Client: Here is the target, a bacterial plasmid stabilization system protein: MKPLAWRPQARIDRQKEVRHYRDHAGPSVAQRLVDASWKALEQVRRDPAIGSPRIGELIEIPGLRSWRVAAFPLIWFYFERADCIDVVRLLGERQDILSIFGEEGGVT

The starting design is this antibody Fv: VH: QITLKESGPTLVKPTQTLTLTCTVSGFSPTKYGDHWIRQPPGKALEWLGVIESKGYKAYNAAFMSRLTITKDNSKNQVVLTMNNMDPVDTATYYCARNDRDDPGDIYWGQGTLVTVSS VL: DIQMTQSPSSLSASVGDRVTITCKASQDIGMELAWYQQKPGKAPKLLIYDATARATGVPDRFSGSGYGTDFTFTISSLQPEDIATYFCQQDDILTSTFGQGTKLEIK

A model of the two together, with the target as the first chain:
């Protein structure tokens, strides 16, 4: 299985969501988010093709795949690279994903 | 450059309350967590708890009944209070500040040895 | 709470050797694992964070790998100054736990 490579913003995204759930739903819910977020990435490591290419195609970022965190409205965005899984972002389902990736430019 | 310094008593009697102060000086990130960690002589590091810059606190479950972490932003200080000290609590106590947004940026104090004995 | 188990508890090796230390978490911690070096009388020094990322100024002979429950720390070519005790740490924004440490000596 390929190792994960974190982009700094992906790490920040996850920590922000965990703090949000901790502060608004309590530490037990935040712990479930932590566990689900890692389980989702382990699924991606086992089978990188499991993530949907649909959002990447829509926003014209070839190779970008998305995979949902179970029980939470959160989506991992990643590329499968030759030597790693390039973890790009963790975004909410209701966020303006097109605008977010458009503003960042050069997400490849 | 950020510097952390632990201060307080070096000798405490059993049943007494320990109060340690961590004074932070120099340039520091505005989003951070302040941690207390201890190390009994010759043993592993033990995480005690954290207080974040916005006031969130979490404690190690093994200590949470007798542990309080508070902060005084006007003095840039973080205070550890630990009730009902026992000889097994003899350890070097460290404070550390991590940058919330950069996990590679963590700064440790030099530590202070607290001995608990009659 | 999460428990971190390091292996071996002590290790003796020659300069130039590849050194490997392992850390096992009692439950899935993803990649939220750090490796620290501690010399006698000193505070711990962060070497690796997020399982694989080297902290600033850390030589590239130090590396980490793993995800989930099984993690490995490697020194590719041991140097005399690497004599220390090494700790793994599970570290998330909710809790933190250290391993019991591995004492490394030079033959």
């Amino acid at each position: 299985m390929k190792p994960l490579a974190w982009r700094p913003q992906a790490r920040i995204d996850r920590q922000k969501e965990v703090r949000h759930y901790r502060d608004h739903a309590g530490p037990s819910v935040a712990q479930r988010l932590v566990d689900a977020s890692w389980k989702a990435l382990e699924q991606v490591r086992r089978d990188p093709a499991i993530g949907s290419p649909r959002i990447g195609e829509l926003i014209e970022i070839p190779g970008l795949r998305s995979w949902r965190v179970a029980a939470f409205p959160l989506i991992w965005f990643y590329f499968e690279r030759a030597d790693c899984i390039d973890v790009v972002r963790l975004l909410g389902e209701r966020q303006d994903i097109l605008s977010i990736f458009g503003e960042e430019g050069g997400v490849t | 450059q950020i510097t952390l310094k632990e201060s307080g008593p070096t000798l405490v009697k059993p049943t007494q309350t320990l109060t340690l102060t961590c004074t932070v000086s120099g340039f520091s990130p505005t989003k951070y967590g302040d941690h207390w960690i201890r190390q009994p002589p010759g043993k592993a590091l033990e995480w005690l708890g954290v207080i974040e810059s916005k006031g969130y606190k979490a404690y190690n479950a093994a200590f949470m009944s007798r542990l309080t972490i508070t902060k005084d932003n006007s003095k840039n200080q973080v205070v550890l209070t630990m009730n009902n000290m026992d000889p097994v609590d003899t350890a070097t106590y460290y404070c550390a500040r991590n940058d919330r947004d950069d996990p590679g940026d963590i700064y440790w104090g030099q530590g202070t040895l607290v001995t608990v004995s009659s | 709470d999460i428990q971190m188990t390091q292996s071996p508890s002590s290790l003796s090796a020659s300069v130039g050797d590849r050194v490997t230390i392992t850390c096992k978490a009692s439950q899935d911690i993803g990649m939220e694992l750090a490796w620290y070096q501690q010399k006698p009388g000193k505070a711990p020094k962060l070497l690796i964070y997020d399982a694989t990322a080297r902290a600033t100024g850390v030589p590239d002979r130090f590396s980490g790998s793993g995800y989930g429950t099984d993690f490995t720390f490697t020194i590719s070519s041991l140097q005399p100054e690497d004599i220390a005790t090494y700790f793994c740490q599970q570290d998330d924004i909710l809790t933190s736990t250290f391993g019991q440490g591995t004492k490394l000596e030079i033959k």

How does it sit on the target?

Consultant: All structures and outcomes here are computed predictions, not assay results. H: and L: mark the binder's heavy and light chains, each numbered sequentially; unprefixed residues are the target's.

The Fv lies mainly against helices. Along an arginine-rich stretch, H:Glu52 forms salt bridges with Arg19 and Arg22, L:Glu32 with Arg14, and L:Asp50 with Arg11. L:Ile93 and L:Leu94 cover Val18, while CDR-L1 and the framework residue L:Tyr67 gather around Trp38.

Client: With that design as the reference, what do H:Y56R and H:D101S do together?

Consultant: They are predicted to destabilize the complex. In the reference, H:Tyr56 of CDR-H2 rests against Arg22, and H:Asp101 of CDR-H3 grazes Ile12. The candidate cannot be placed reliably. An arginine facing Arg22 may be repelled, but either mutation could be responsible.

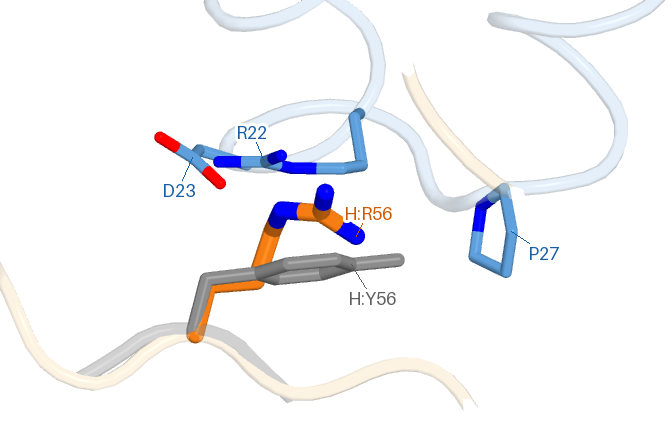
H:Y56R overlaid on the reference pose near Arg22 and Asp23, with the old side chain gray, the new one orange and target residues blue. Here and below, any dashes link polar atoms that lie close in one sampled model; some don't hold up in repeat predictions, and the text doesn't count them.

Client: What about H:E52Q in CDR-H2?

Consultant: Destabilization is predicted. Glutamine keeps roughly the shape of glutamate but lacks the charge that pairs with Arg19 and Arg22. No dependable pose emerges, which suggests that the charge helps anchor this loop.

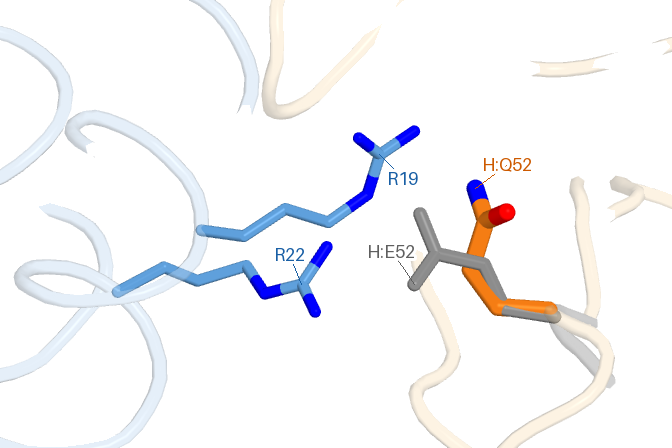
H:E52Q on the reference pose, beside Arg19 and Arg22.

Client: And H:D101L with L:E32W?

Consultant: This pair is predicted to destabilize the complex. L:Glu32 in CDR-L1 pairs with Arg14 and lies against Trp38; tryptophan is bulkier and cannot form that salt bridge. Leucine removes another acid near Ile12. The candidate's placement is uncertain, and the two effects cannot be separated.

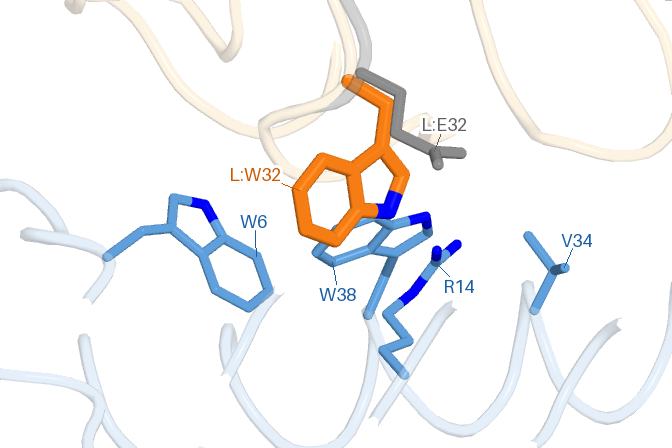
L:E32W superimposed on the reference pose, near Arg14 and Trp38.

Client: How does L:G30Y in CDR-L1 fare?

Consultant: It is predicted to stabilize the complex greatly, and becomes the reference. Glycine only brushes Trp38, whereas tyrosine packs against Trp38 and Asp35 and hydrogen-bonds to the latter. A ring with a polar tip seems to suit this mixed surface. Nearby, L:Tyr67 gains a hydrogen bond to Glu42 and loses contact with Leu4.

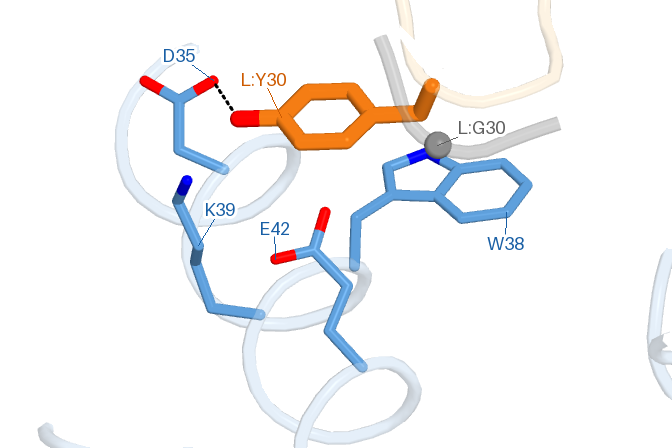
L:G30Y with Asp35, Trp38 and Glu42.

Client: What happens with L:L94V in CDR-L3?

Consultant: The prediction is a less stable complex. Leucine touches Arg22, Ala30 and Gln31, while valine meets Pro27 and Ala30. Both are hydrophobic, but valine is probably too short to span the patch.

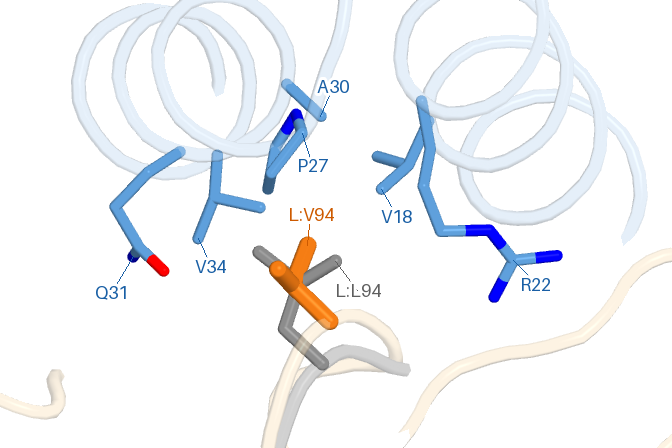
L:L94V among Arg22, Pro27, Ala30 and Gln31.

Client: Suppose H:N98R is combined with L:M31R?

Consultant: Strong destabilization is predicted. L:Met31 leans on Trp38, while H:Asn98 in CDR-H3 has no consistent target contact. The candidate lacks a reliable pose. Two extra positive charges may be unwelcome against so many target arginines, though neither mutation can be singled out.

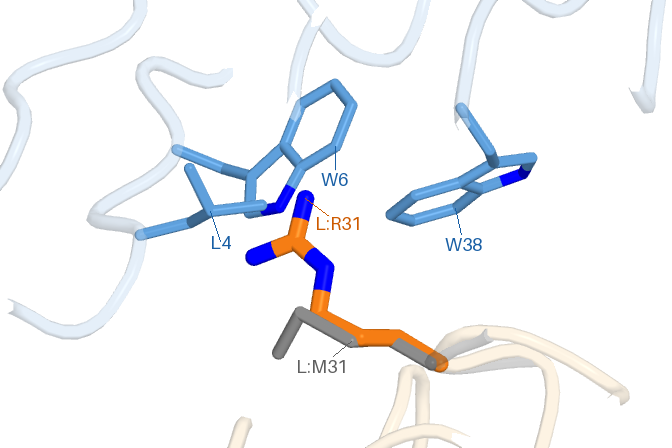
L:M31R on the reference pose, with Leu4, Trp6 and Trp38.

Client: What does L:Y30L do?

Consultant: It is predicted to destabilize the complex severely. Leucine offers neither the hydrogen bond to Asp35 nor a flat ring against Trp38. With no trustworthy pose, I can only infer that hydrophobic bulk alone is insufficient here.

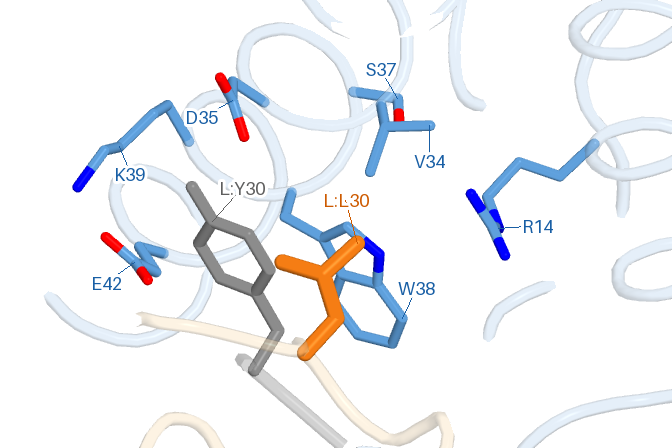
L:Y30L overlaid on the reference pose, near Asp35 and Trp38.

Client: And the neighbouring mutations L:M31F and L:E32L, together?

Consultant: The complex is predicted to be far less stable. Methionine's flexible chain on Trp38 gives way to a rigid ring, and the acid paired with Arg14 becomes nonpolar. Poor fit or lost polarity could matter, but the new arrangement is too uncertain to tell.

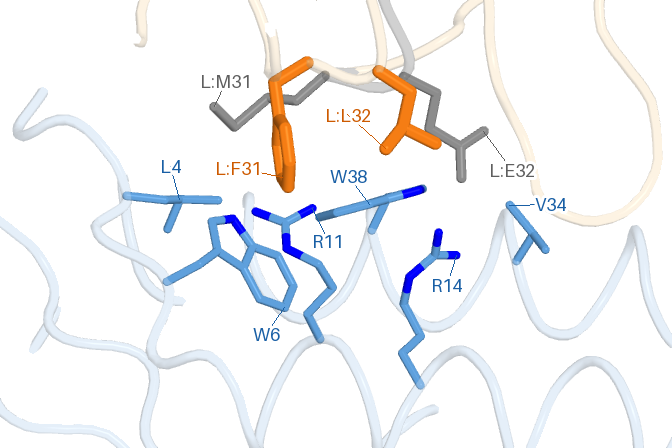
L:M31F and L:E32L with Trp6, Arg14 and Trp38.

Client: How about H:D101G plus L:Y30R?

Consultant: Together they are predicted to stabilize the complex, and both enter the reference. L:Arg30 keeps tyrosine's packing on Asp35 and Trp38 and forms salt bridges with Asp35 and Glu42, plausibly because its long stem ends in a positive charge. H:Gly101 only skims Ile12, where aspartate packed, but H:Lys31 now contacts that residue. H:Glu52 loses its bridge to Arg22. Neither mutation can take the credit alone.

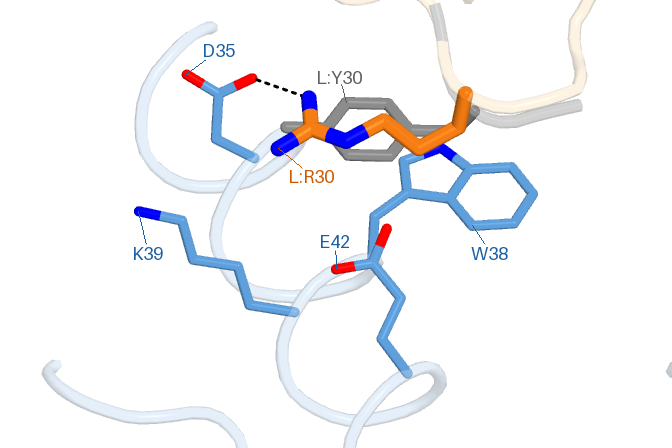
L:Y30R beside Asp35, Trp38 and Glu42.

Client: What comes of H:G101W with L:L94Q?

Consultant: They are predicted to destabilize the complex sharply. Tryptophan may crowd Pro8, Arg11 and Ile12, which glycine scarcely touches. Glutamine puts a polar amide where leucine meets Val18, Arg22 and Ala30. Either could hurt, and no convincing pose settles it.

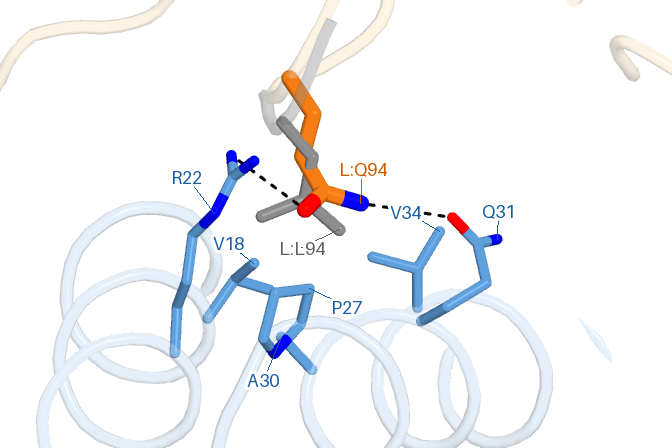
L:L94Q with Val18, Arg22 and Ala30.

Client: And H:A58Y in CDR-H2?

Consultant: Stabilization is predicted, so this candidate becomes the reference. Alanine hardly reaches Arg22, whereas tyrosine packs against it, and neighbouring H:Tyr56 gains a hydrogen bond to Asp23. Aromatic rings offer arginine a broad surface to lie on, which may explain the gain.

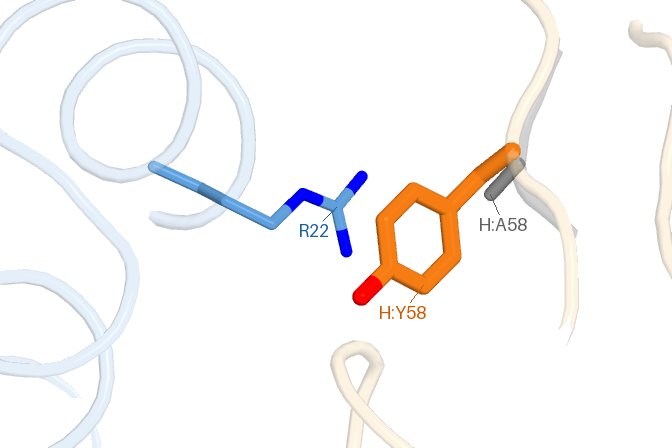
H:A58Y next to Arg22.

Client: What if H:Y58G accompanies H:R100E?

Consultant: That is predicted to destabilize the complex greatly. In CDR-H3, H:Glu100 turns a like-charge encounter with Arg19 into a salt bridge, but arginine's packing on Ile12 and hydrogen bonds to Gln15 disappear. H:Gly58 also gives up the contact with Arg22. Better charge pairing apparently cannot repay the combined losses.

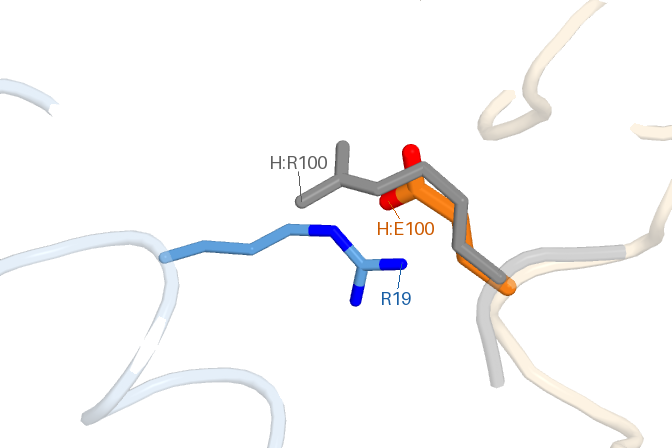
H:R100E near Arg19, with the earlier binder laid onto the new pose.

Client: How do H:G101K and L:Q27E compare with the reference?

Consultant: They leave the predicted complex less stable. Lysine packs on Pro8 and Ile12, which glycine only brushes, while CDR-L1 loses a faint touch on Gln31. These contacts don't clearly explain the result or show which mutation matters.

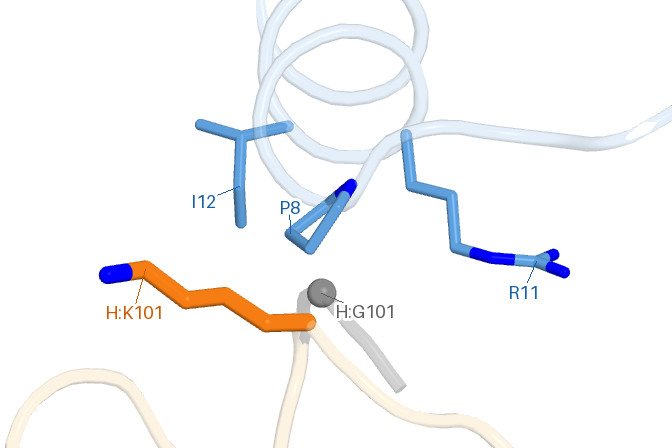
H:G101K with Pro8, Arg11 and Ile12.

Client: What about H:P103S in CDR-H3?

Consultant: A large destabilization is predicted. Proline sits against Arg11 and restricts the loop's backbone. The serine candidate has no well-defined pose, perhaps because it sacrifices both packing and stiffness.

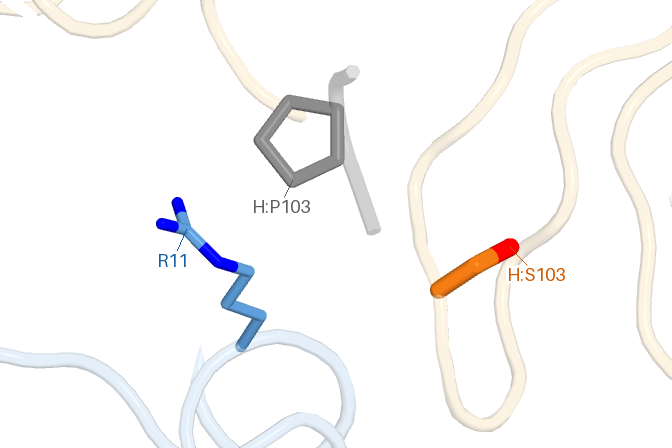
H:P103S on the reference pose, beside Arg11.

Client: And L:L94W?

Consultant: Predicted stability is about the same, so leucine stays. Tryptophan keeps the contacts with Val18, Arg22, Ala30 and Val34 and hydrogen-bonds to Gln31. However, H:Tyr56 loses its hydrogen bond to Arg22, and H:Tyr58 its packing there, so gains and losses may cancel.

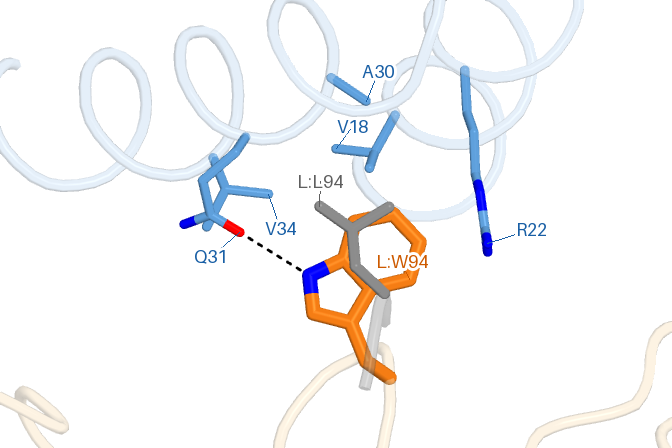
L:L94W among Val18, Arg22, Gln31 and Val34.

Client: What does L:E32T do?

Consultant: It leaves predicted stability essentially unchanged, and the reference keeps glutamate. Threonine still touches Trp38 but loses the hydrogen bond to it and the salt bridge to Arg14. L:Asp92 picks up both interactions, which probably compensates.

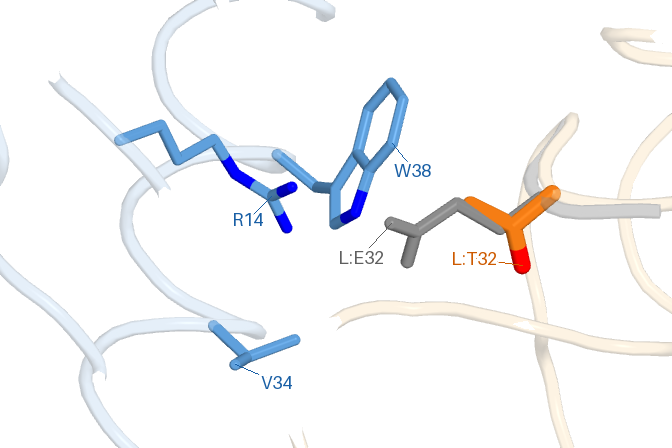
L:E32T with Arg14, Val34 and Trp38.

Client: Which design comes out best overall?

Consultant: The one carrying H:A58Y, H:D101G and L:G30R, which is predicted to form a far more stable complex than the start, with a confidently modelled interface.

Its sequence is: VH: QITLKESGPTLVKPTQTLTLTCTVSGFSPTKYGDHWIRQPPGKALEWLGVIESKGYKYYNAAFMSRLTITKDNSKNQVVLTMNNMDPVDTATYYCARNDRGDPGDIYWGQGTLVTVSS VL: DIQMTQSPSSLSASVGDRVTITCKASQDIRMELAWYQQKPGKAPKLLIYDATARATGVPDRFSGSGYGTDFTFTISSLQPEDIATYFCQQDDILTSTFGQGTKLEIK

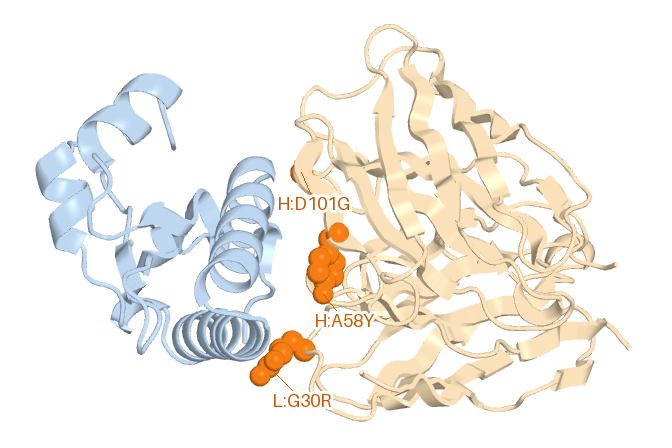
The whole final complex, with the target pale blue, the binder pale orange and side chains that differ from the start as orange spheres.

Client: So what does this target want from a binder?

Consultant: The predictions favor a long side chain with a polar tip at L:30, able to lie on Trp38 and bond to Asp35: tyrosine, or arginine as seen alongside H:Gly101. Around Arg19 and Arg22, they favor an acid at H:52 and tyrosine at H:58, with H:Tyr56 beside them. Arg11 is served by H:Pro103 and the unvaried L:Asp50. The Val18 and Ala30 patch suits a large hydrophobic residue at L:94, either leucine or tryptophan, while L:32 accepts glutamate or threonine.

They argue against glycine or leucine at L:30, neutralizing H:52, shortening L:94 and serine at H:103. Replacing H:Tyr56, H:Arg100 or L:Met31, or adding bulk at H:101, also looks risky, though that evidence comes only from paired mutations.